# Shaping a minibinder for a universal stress protein

The target was the universal stress protein of Salinigranum halophilum.

Target sequence: MGDLALVAYDGSPLAQRALEYALRKFPDDDLLVFYVVDPVYAVYEAEFGGPAQAKRWPDDVADVSTRLLEEAKSTAADHAGDVTTASATGKPERKILEAVDEYDADAVVMGSHGRTGVSRLVMGSTAEAVMRHSPVPVTVVR

Starting binder: ERVLSEEELVEIARDVLRSLGMFSDEEIEEIIEEFRRNIREFGPLFLDEDFSSLNAAGLRLSSGYALIVIPLPEGADVVVRVKLR

Computed backbone of the complex, before any changes:
């Protein structure tokens, strides 16, 4: 029986590399592919009471989340462990850490942010915050 | 104690790598060899707190924890937060 790895996923090239890394390195673990919705969408929805006035409609957000998570499941189609998906709305680092606790994840896998190039460890603000507070190991993929 | 020796860092790294279940014992020892090279080349655990310039084996946090950075093959690092005694 494998452990559970949480893969932070937003469809970006770095997130895709992180998912592929997890599939190769946790071949028997269960994976939770976890997407955090940008709070900008939530603010527009709440402020205007619906999609008619928002630059980003609720349907657009749901469609993007569904497509991203379906793409992730397709990428993981041959994975030996279970692949599940979930999403949340809020600050990504906070929601990722809450999900680690909620789902009893044993590891986090995520892409790095920030500058490309020769730096061995390139950090985005989300990855930095998760590393500083995570109770479980965090694998950062470049 | 506020400073970790190379051997203490290596023991932490080995334990983390075993807990992940991603690597054979042989692969773990190859990773440990690179980790030792990082410690020796860039200094031990305690680098400045500027996360944008993090290098080598780790970063001391003001909260009494350290982040231990363990290089992995294929363009990744695993980072674990450990409490300093």
């Amino acid at each position: 029986m494998g452990d559970l790895a949480l893969v932070a996923y937003d469809g970006s090239p770095l997130a895709q590399r992180a998912l592929e890394y997890a599939l190769r390195k946790f071949p028997d673990d269960d994976l939770l592919v976890f997407y955090v919705v940008d709070p900008v969408y939530a603010v527009y929805e709440a402020e205007f009471g619906g999609p008619a006035q928002a630059k980003r409609w609720p349907d657009d957000v749901a469609d993007v989340s569904t497509r991203l998570l379906e793409e992730a499941k397709s990428t993981a189609a041959d994975h030996a462990g279970d692949v599940t998906t979930a999403s949340a709305t809020g600050k990504p680092e906070r929601k990722i850490l809450e999900a680690v606790d909620e789902y009893d994840a044993d590891a986090v896998v995520m892409g790095s942010h920030g500058r490309t190039g020769v730096s061995r460890l390139v950090m985005g603000s989300t990855a930095e915050a998760v590393m500083r507070h995570s109770p479980v190991p965090v694998t950062v993929v470049r | 104690e506020r400073v970790l020796s190379e051997e203490e860092l290596v023991e932490i790294a080995r334990d983390v790598l075993r807990s992940l279940g991603m690597f054979s014992d042989e692969e773990i020892e190859e990773i440990i060899e690179e980790f030792r090279r990082n410690i020796r080349e860039f200094g031990p655990l305690f680098l400045d707190e500027d996360f944008s310039s993090l290098n080598a084996a780790g970063l001391r946090l003001s909260s009494g924890y350290a982040l231990i950075v363990i290089p992995l093959p294929e363009g990744a690092d695993v980072v674990v937060r450990v409490k300093l005694r």

All structures and binding outcomes here were computed rather than measured.

## Strand 3 and the loop before it

For the first trial, S19R+A76V, the predicted strength of binding grew. On the binder's strand 3, Val76 lay against the target's Tyr21 and Val141 as alanine had, perhaps filling that hydrophobic patch better. The binder's Val78 gained contact with the target's Thr139, while its Gly75 lost a backbone hydrogen bond to the target's Arg142. Arg19, on binder helix 1, found no steady partner. Neither change was tested alone, and both entered the parent sequence, the base for further changes.

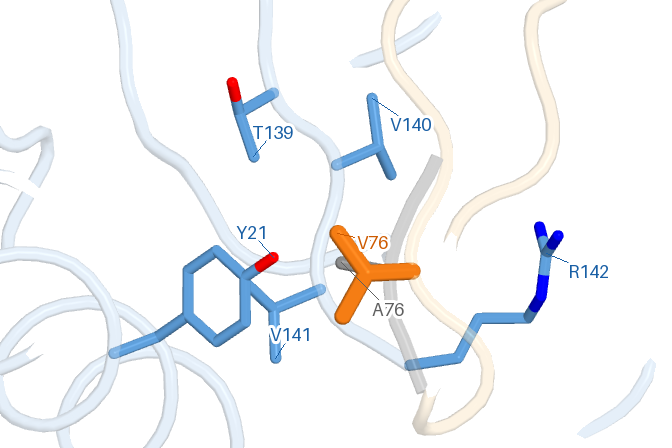
A76V near the target's Tyr21 and Val141, with the old side chain gray, the new one orange and target residues blue. These views use one predicted model apiece and draw its polar contacts as dashes; the text goes by what most predictions agree on, which may be fewer bonds.

L67V+V76T pushed predicted binding sharply downward and was dropped. Leu67, on binder strand 2, had rested against the target's Met131 and Arg132, but the shorter valine only grazed Met131. The binder's Thr76 kept valine's partners while bringing a hydroxyl into a hydrophobic spot. Either change could have been costly.

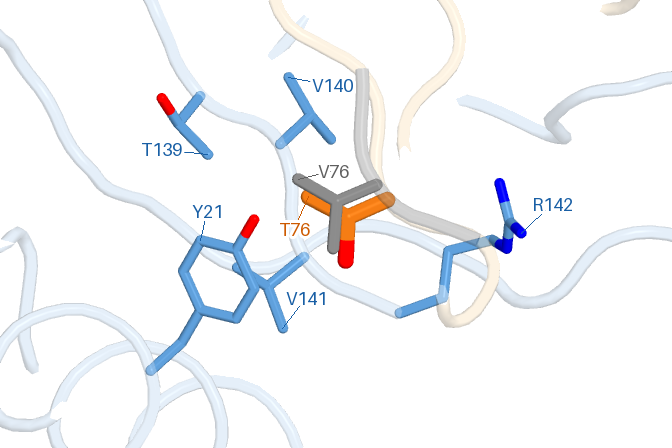
V76T beside the target's Tyr21 and Val141.

With V16T+D77A, modelled binding was likely on par with the parent sequence, which stayed in place. On binder helix 1, Thr16 met the target's Pro137 as the similarly shaped valine had. On strand 3, Ala77 gave up aspartate's salt bridge to the target's Arg142 but kept the backbone hydrogen bond to its Val140, suggesting the bridge was dispensable.

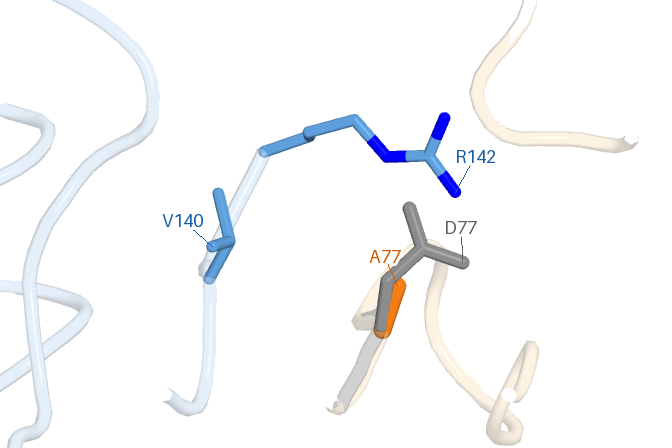
D77A with the target's Val140 and Arg142.

G75D+D77A left the binder's predicted hold about as it was, and the pair was not kept. Binder position 77 again lost its salt bridge, but Asp75 in the preceding loop formed its own with the target's Arg142, along with packing and backbone hydrogen bonds. One acid may have stood in for the other.

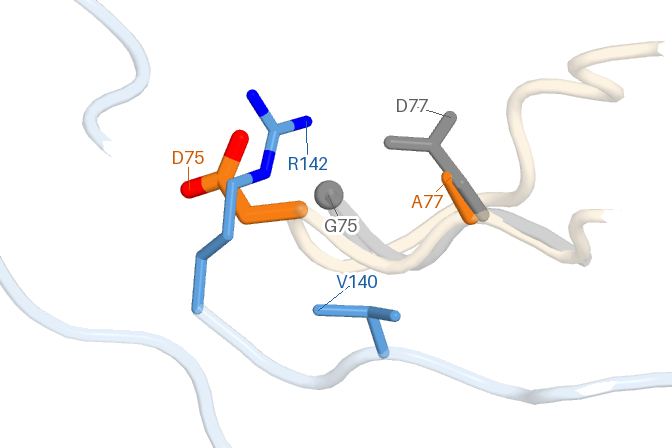
G75D+D77A with the target's Val140 and Arg142.

The computed affinity of V16T+S53N+G75D came out ahead of the parent sequence. The binder's Asp75 made a backbone hydrogen bond to the target's Arg142, which glycine had only brushed, and its unchanged Glu49 gained a salt bridge to the target's Arg132. The binder's Thr16 stayed on the target's Pro137, while its loop residue Asn53 made no lasting contact. The new polar links may explain the gain, though no single change could be credited. This variant became the parent sequence.

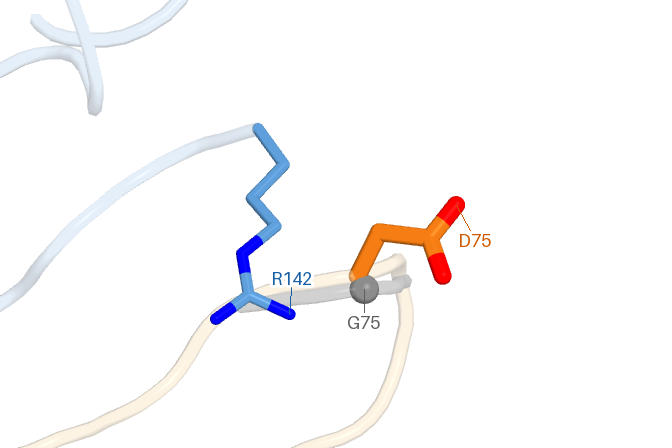
G75D next to the target's Arg142.

## The loops and helix 2

For L47Y+S52Y, the predicted strength of binding persisted. Neither binder loop position had engaged the target before. Tyr47 still did not, and Tyr52 only skimmed the target's Leu121, Val122, Met123 and Glu128, probably burying too little of its ring to help. The binder's Glu49 lost its salt bridge, and the changes were set aside.

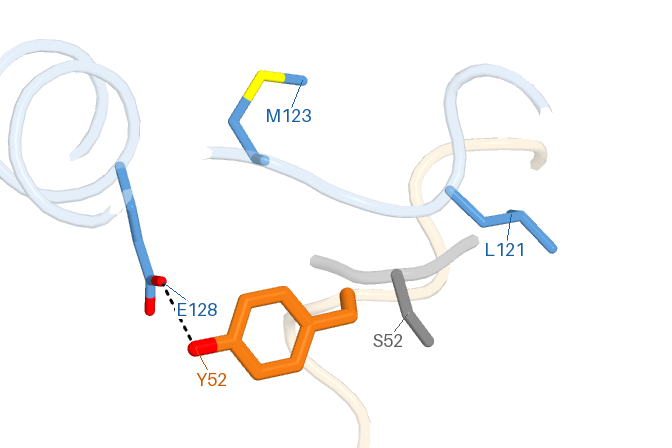
S52Y near the target's Leu121, Met123 and Glu128.

I39V+I68V moved predicted binding basically nowhere and was not adopted. Each change trimmed one carbon, from the binder's helix 2 and strand 2 respectively, at positions with no steady target contact before or after.

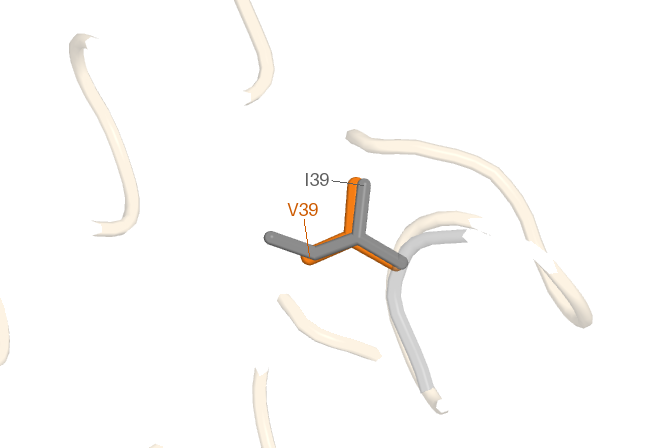
I39V, with no target residue close enough to draw.

The L4P+S62P variant was expected to bind about as well as the parent sequence, which remained. Proline restricts the backbone and can stiffen a loop, but neither binder loop site engaged the target with its old or new residue.

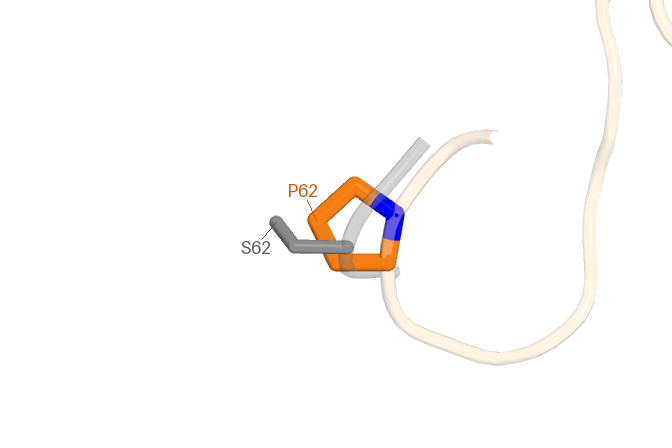
S62P, with no target residue within drawing range.

L47Y+D50S+S52Y left the modelled grip essentially unchanged and was not carried forward. In this binder loop, positions 47 and 50 stayed out of steady contact, and Tyr52 merely brushed the target's Leu121. Adding rings and removing a charge created no firm interaction.

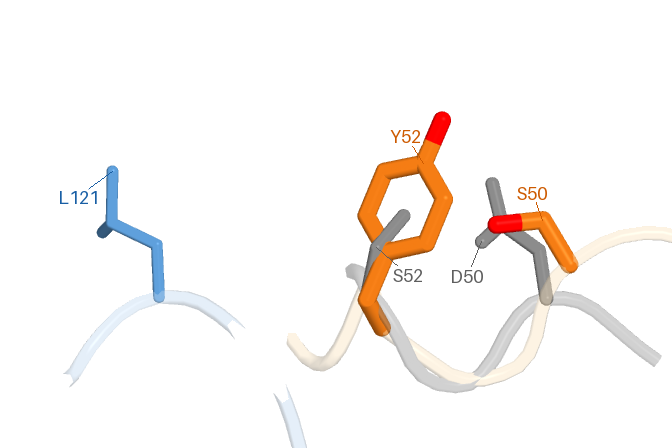
D50S+S52Y with the target's Leu121.

Set against the parent sequence, the predicted affinity of F42R+A56G came out even, and the pair was dropped. A charge replaced a ring on binder helix 2 and a loop lost a methyl group, but neither site held the target before or after.

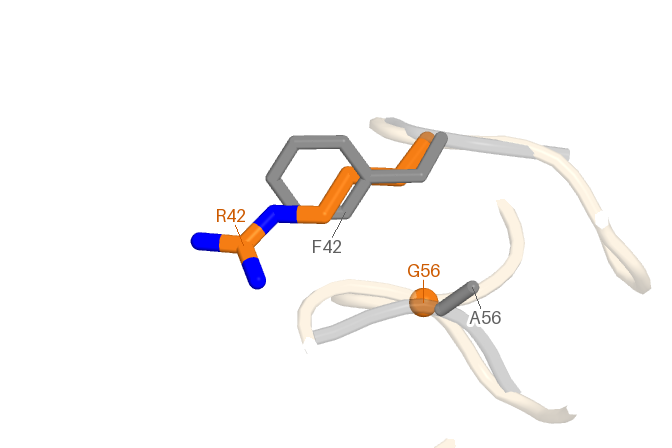
F42R+A56G, with no target residue near enough to show.

## Around the target's Arg132 and Lys25

For E49V+L67Y, the predicted strength of binding shrank, so the parent sequence stood. In the binder's loop, Val49 traded glutamate's packing and salt bridge with the target's Arg132 for a backbone hydrogen bond. The binder's Tyr67 touched that arginine and bonded to its backbone, but lost leucine's contact with the target's Met131. The binder's Arg81 also came off the target's His133. The new hydrogen bonds apparently did not repay these losses.

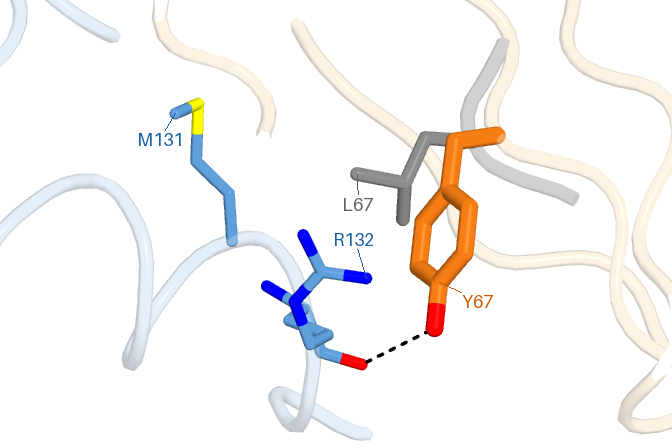
L67Y beside the target's Met131 and Arg132.

L4P+L47Y+S52Y pushed computed binding neither up nor down and was discarded. None of these binder loop residues made lasting contact with the target, in keeping with their earlier trials.

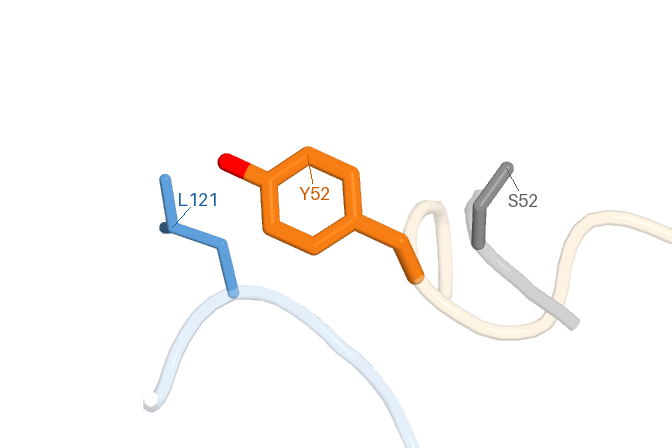
S52Y with the target's Leu121.

With R19M+L72R, the binder was predicted to be far looser than the parent sequence, which was retained. Its Met19 lost arginine's faint contact with the target's Asp3, and its Arg72, on strand 2, grazed the target's Tyr21 as leucine had. Elsewhere, the binder's Leu20 and Phe23 let go of the target's Phe26 and Lys25, respectively. A charge in place of leucine may have disturbed the binder's packing, but the changed residues' own contacts did not explain so large a drop.

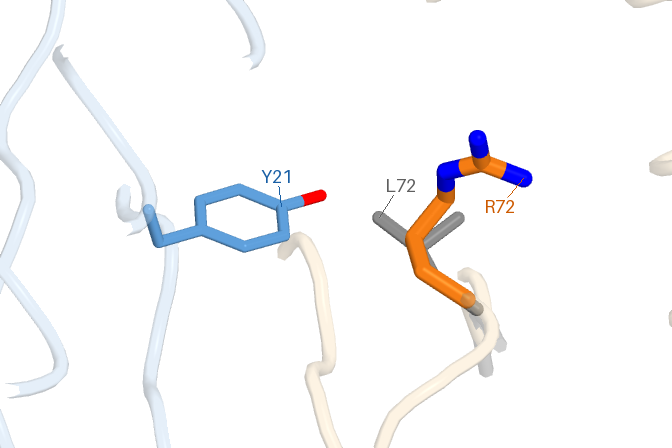
L72R near the target's Tyr21.

F23T+R81W left the predicted hold much looser and was rejected. The binder's loop residue Phe23 had lain against the target's Lys25, a contact the small threonine lost. On binder strand 3, Trp81 exchanged arginine's contact with the target's His133 for packing against its Arg132 and hydrogen bonds to the backbone of Met131 and Arg132. The bulky ring may have displaced its neighbours, since the binder's Leu67 lost both those target residues and its Glu49 lost the salt bridge.

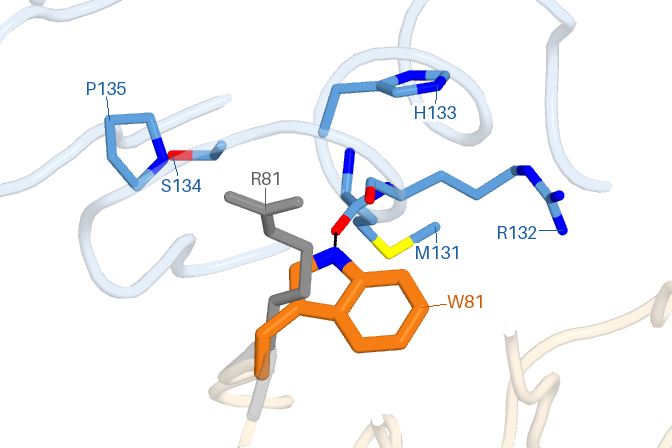
R81W with the target's stretch from Met131 to Pro135.

## Strand 3, helix 1 and the loops

The computed affinity of V76Q+V80I+R81A came out far behind the parent sequence, which stayed. These binder strand 3 changes put a polar side chain where valine had met the target's Tyr21 and Val141, enlarged a residue that grazed its Pro137, and removed the arginine that met its His133. The variant could not be placed reliably on the target, so its new contacts were unknown.

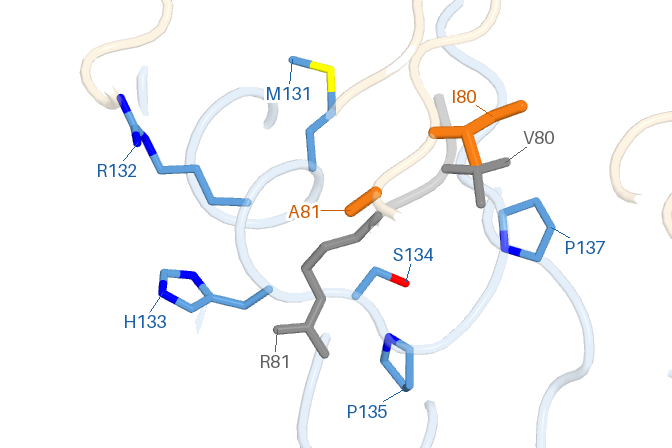
V80I+R81A, overlaid on the parent sequence's pose, near the target's His133 and Pro137.

For E49A+D77Q, the expected strength of binding held steady, and neither change was kept. The binder's Ala49 lost contact with the target's Arg132, and its Gln77 lost the salt bridge to the target's Arg142 while keeping the backbone bond to Val140. The binder's Asp48 picked up a bridge to Arg132, possibly compensating.

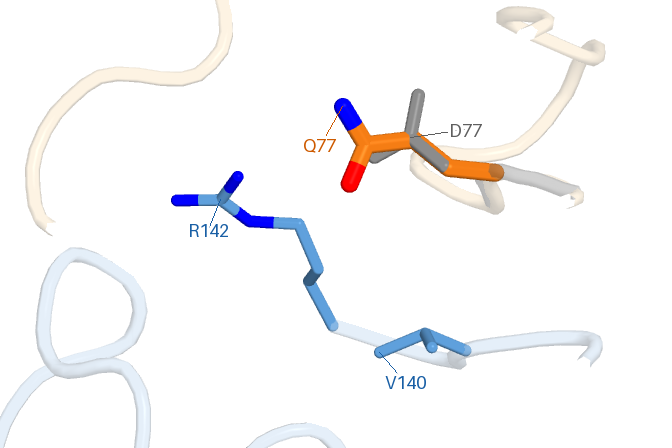
D77Q with the target's Val140 and Arg142.

L20D+R81H drove predicted binding steeply downward and was dropped. Leu20, on binder helix 1, had nestled against the target's Phe26 and Pro137, whereas aspartate scarcely reached Phe26. A charge probably suited this nonpolar surface poorly. The binder's His81 swapped contact with the target's His133 for a hydrogen bond to the backbone of its Arg132. The binder's Phe23 also left the target's Lys25, although binder Asp75 gained packing against target Arg142.

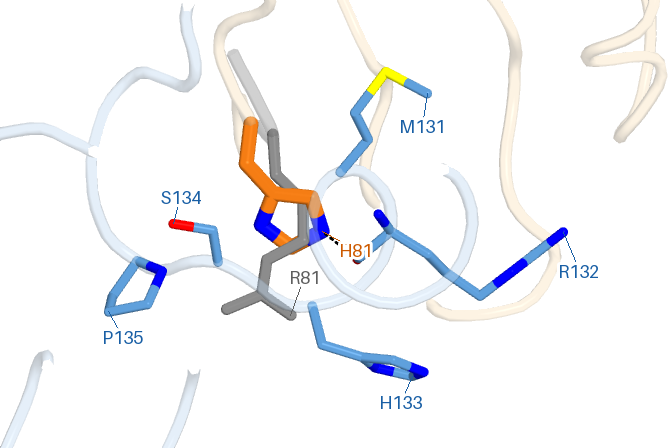
R81H near the target's Arg132 and His133.

With L20V+F51Y+E74D, modelled binding was likely looser than for the parent sequence, so these changes were left out. The binder's Val20 kept the target's Pro137 but lost its Phe26. In the binder's loops, Tyr51 touched the target's Met123 and Met131 where phenylalanine had covered Glu128, Met131 and Arg132, and the shorter Asp74 lost the salt bridge to the target's Arg24. Binder Arg19 gained target Pro137, but binder Phe23 again lost target Lys25. Any of these losses could have contributed.

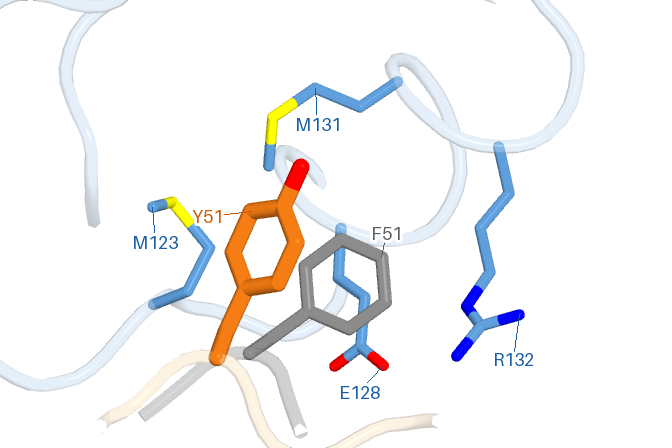
F51Y among the target's Met123, Glu128, Met131 and Arg132.

## The whole interface

The best design came from the fifth trial. It carried V16T+S19R+S53N+G75D+A76V and was predicted to bind better than the starting binder, with a confidently modelled interface.

Final binder: ERVLSEEELVEIARDTLRRLGMFSDEEIEEIIEEFRRNIREFGPLFLDEDFSNLNAAGLRLSSGYALIVIPLPEDVDVVVRVKLR

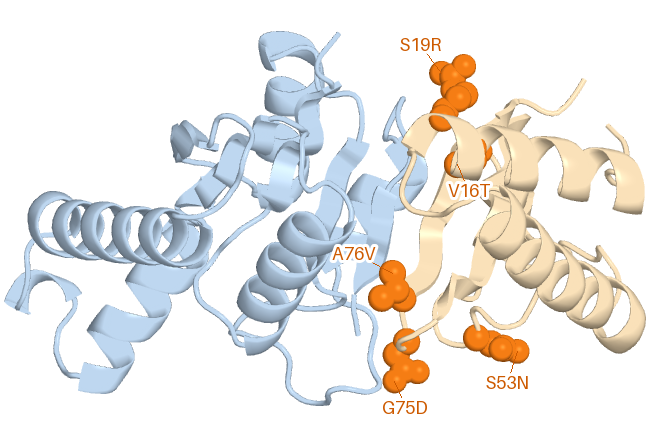
The final complex, with the target pale blue, the binder pale orange and side chains that differ from the start as orange spheres.

The predictions favored a binder whose Asp75, Asp77 and Val79 paired backbone to backbone with the target's Arg142, Val140 and Val138. Hydrophobic side chains surrounded that pairing: the binder's Val76 on the target's Tyr21 and Val141, its Leu20 on Phe26 and Pro137, its Phe23 on Lys25, and its Phe51 and Leu67 on Met131 and Arg132. The favored design also kept long charged residues, Arg81 against the target's His133 and Glu74 reaching its Arg24.

Because changes came in groups, lessons about single positions remained inferences. The salt bridges from binder positions 49 and 77 looked replaceable, and loop tyrosines at 47 and 52 brought no predicted gain. The predictions favored avoiding polar residues at binder position 76, smaller side chains at 20 and 23, a positive charge at 72, and the tested replacements for Leu67 and Arg81.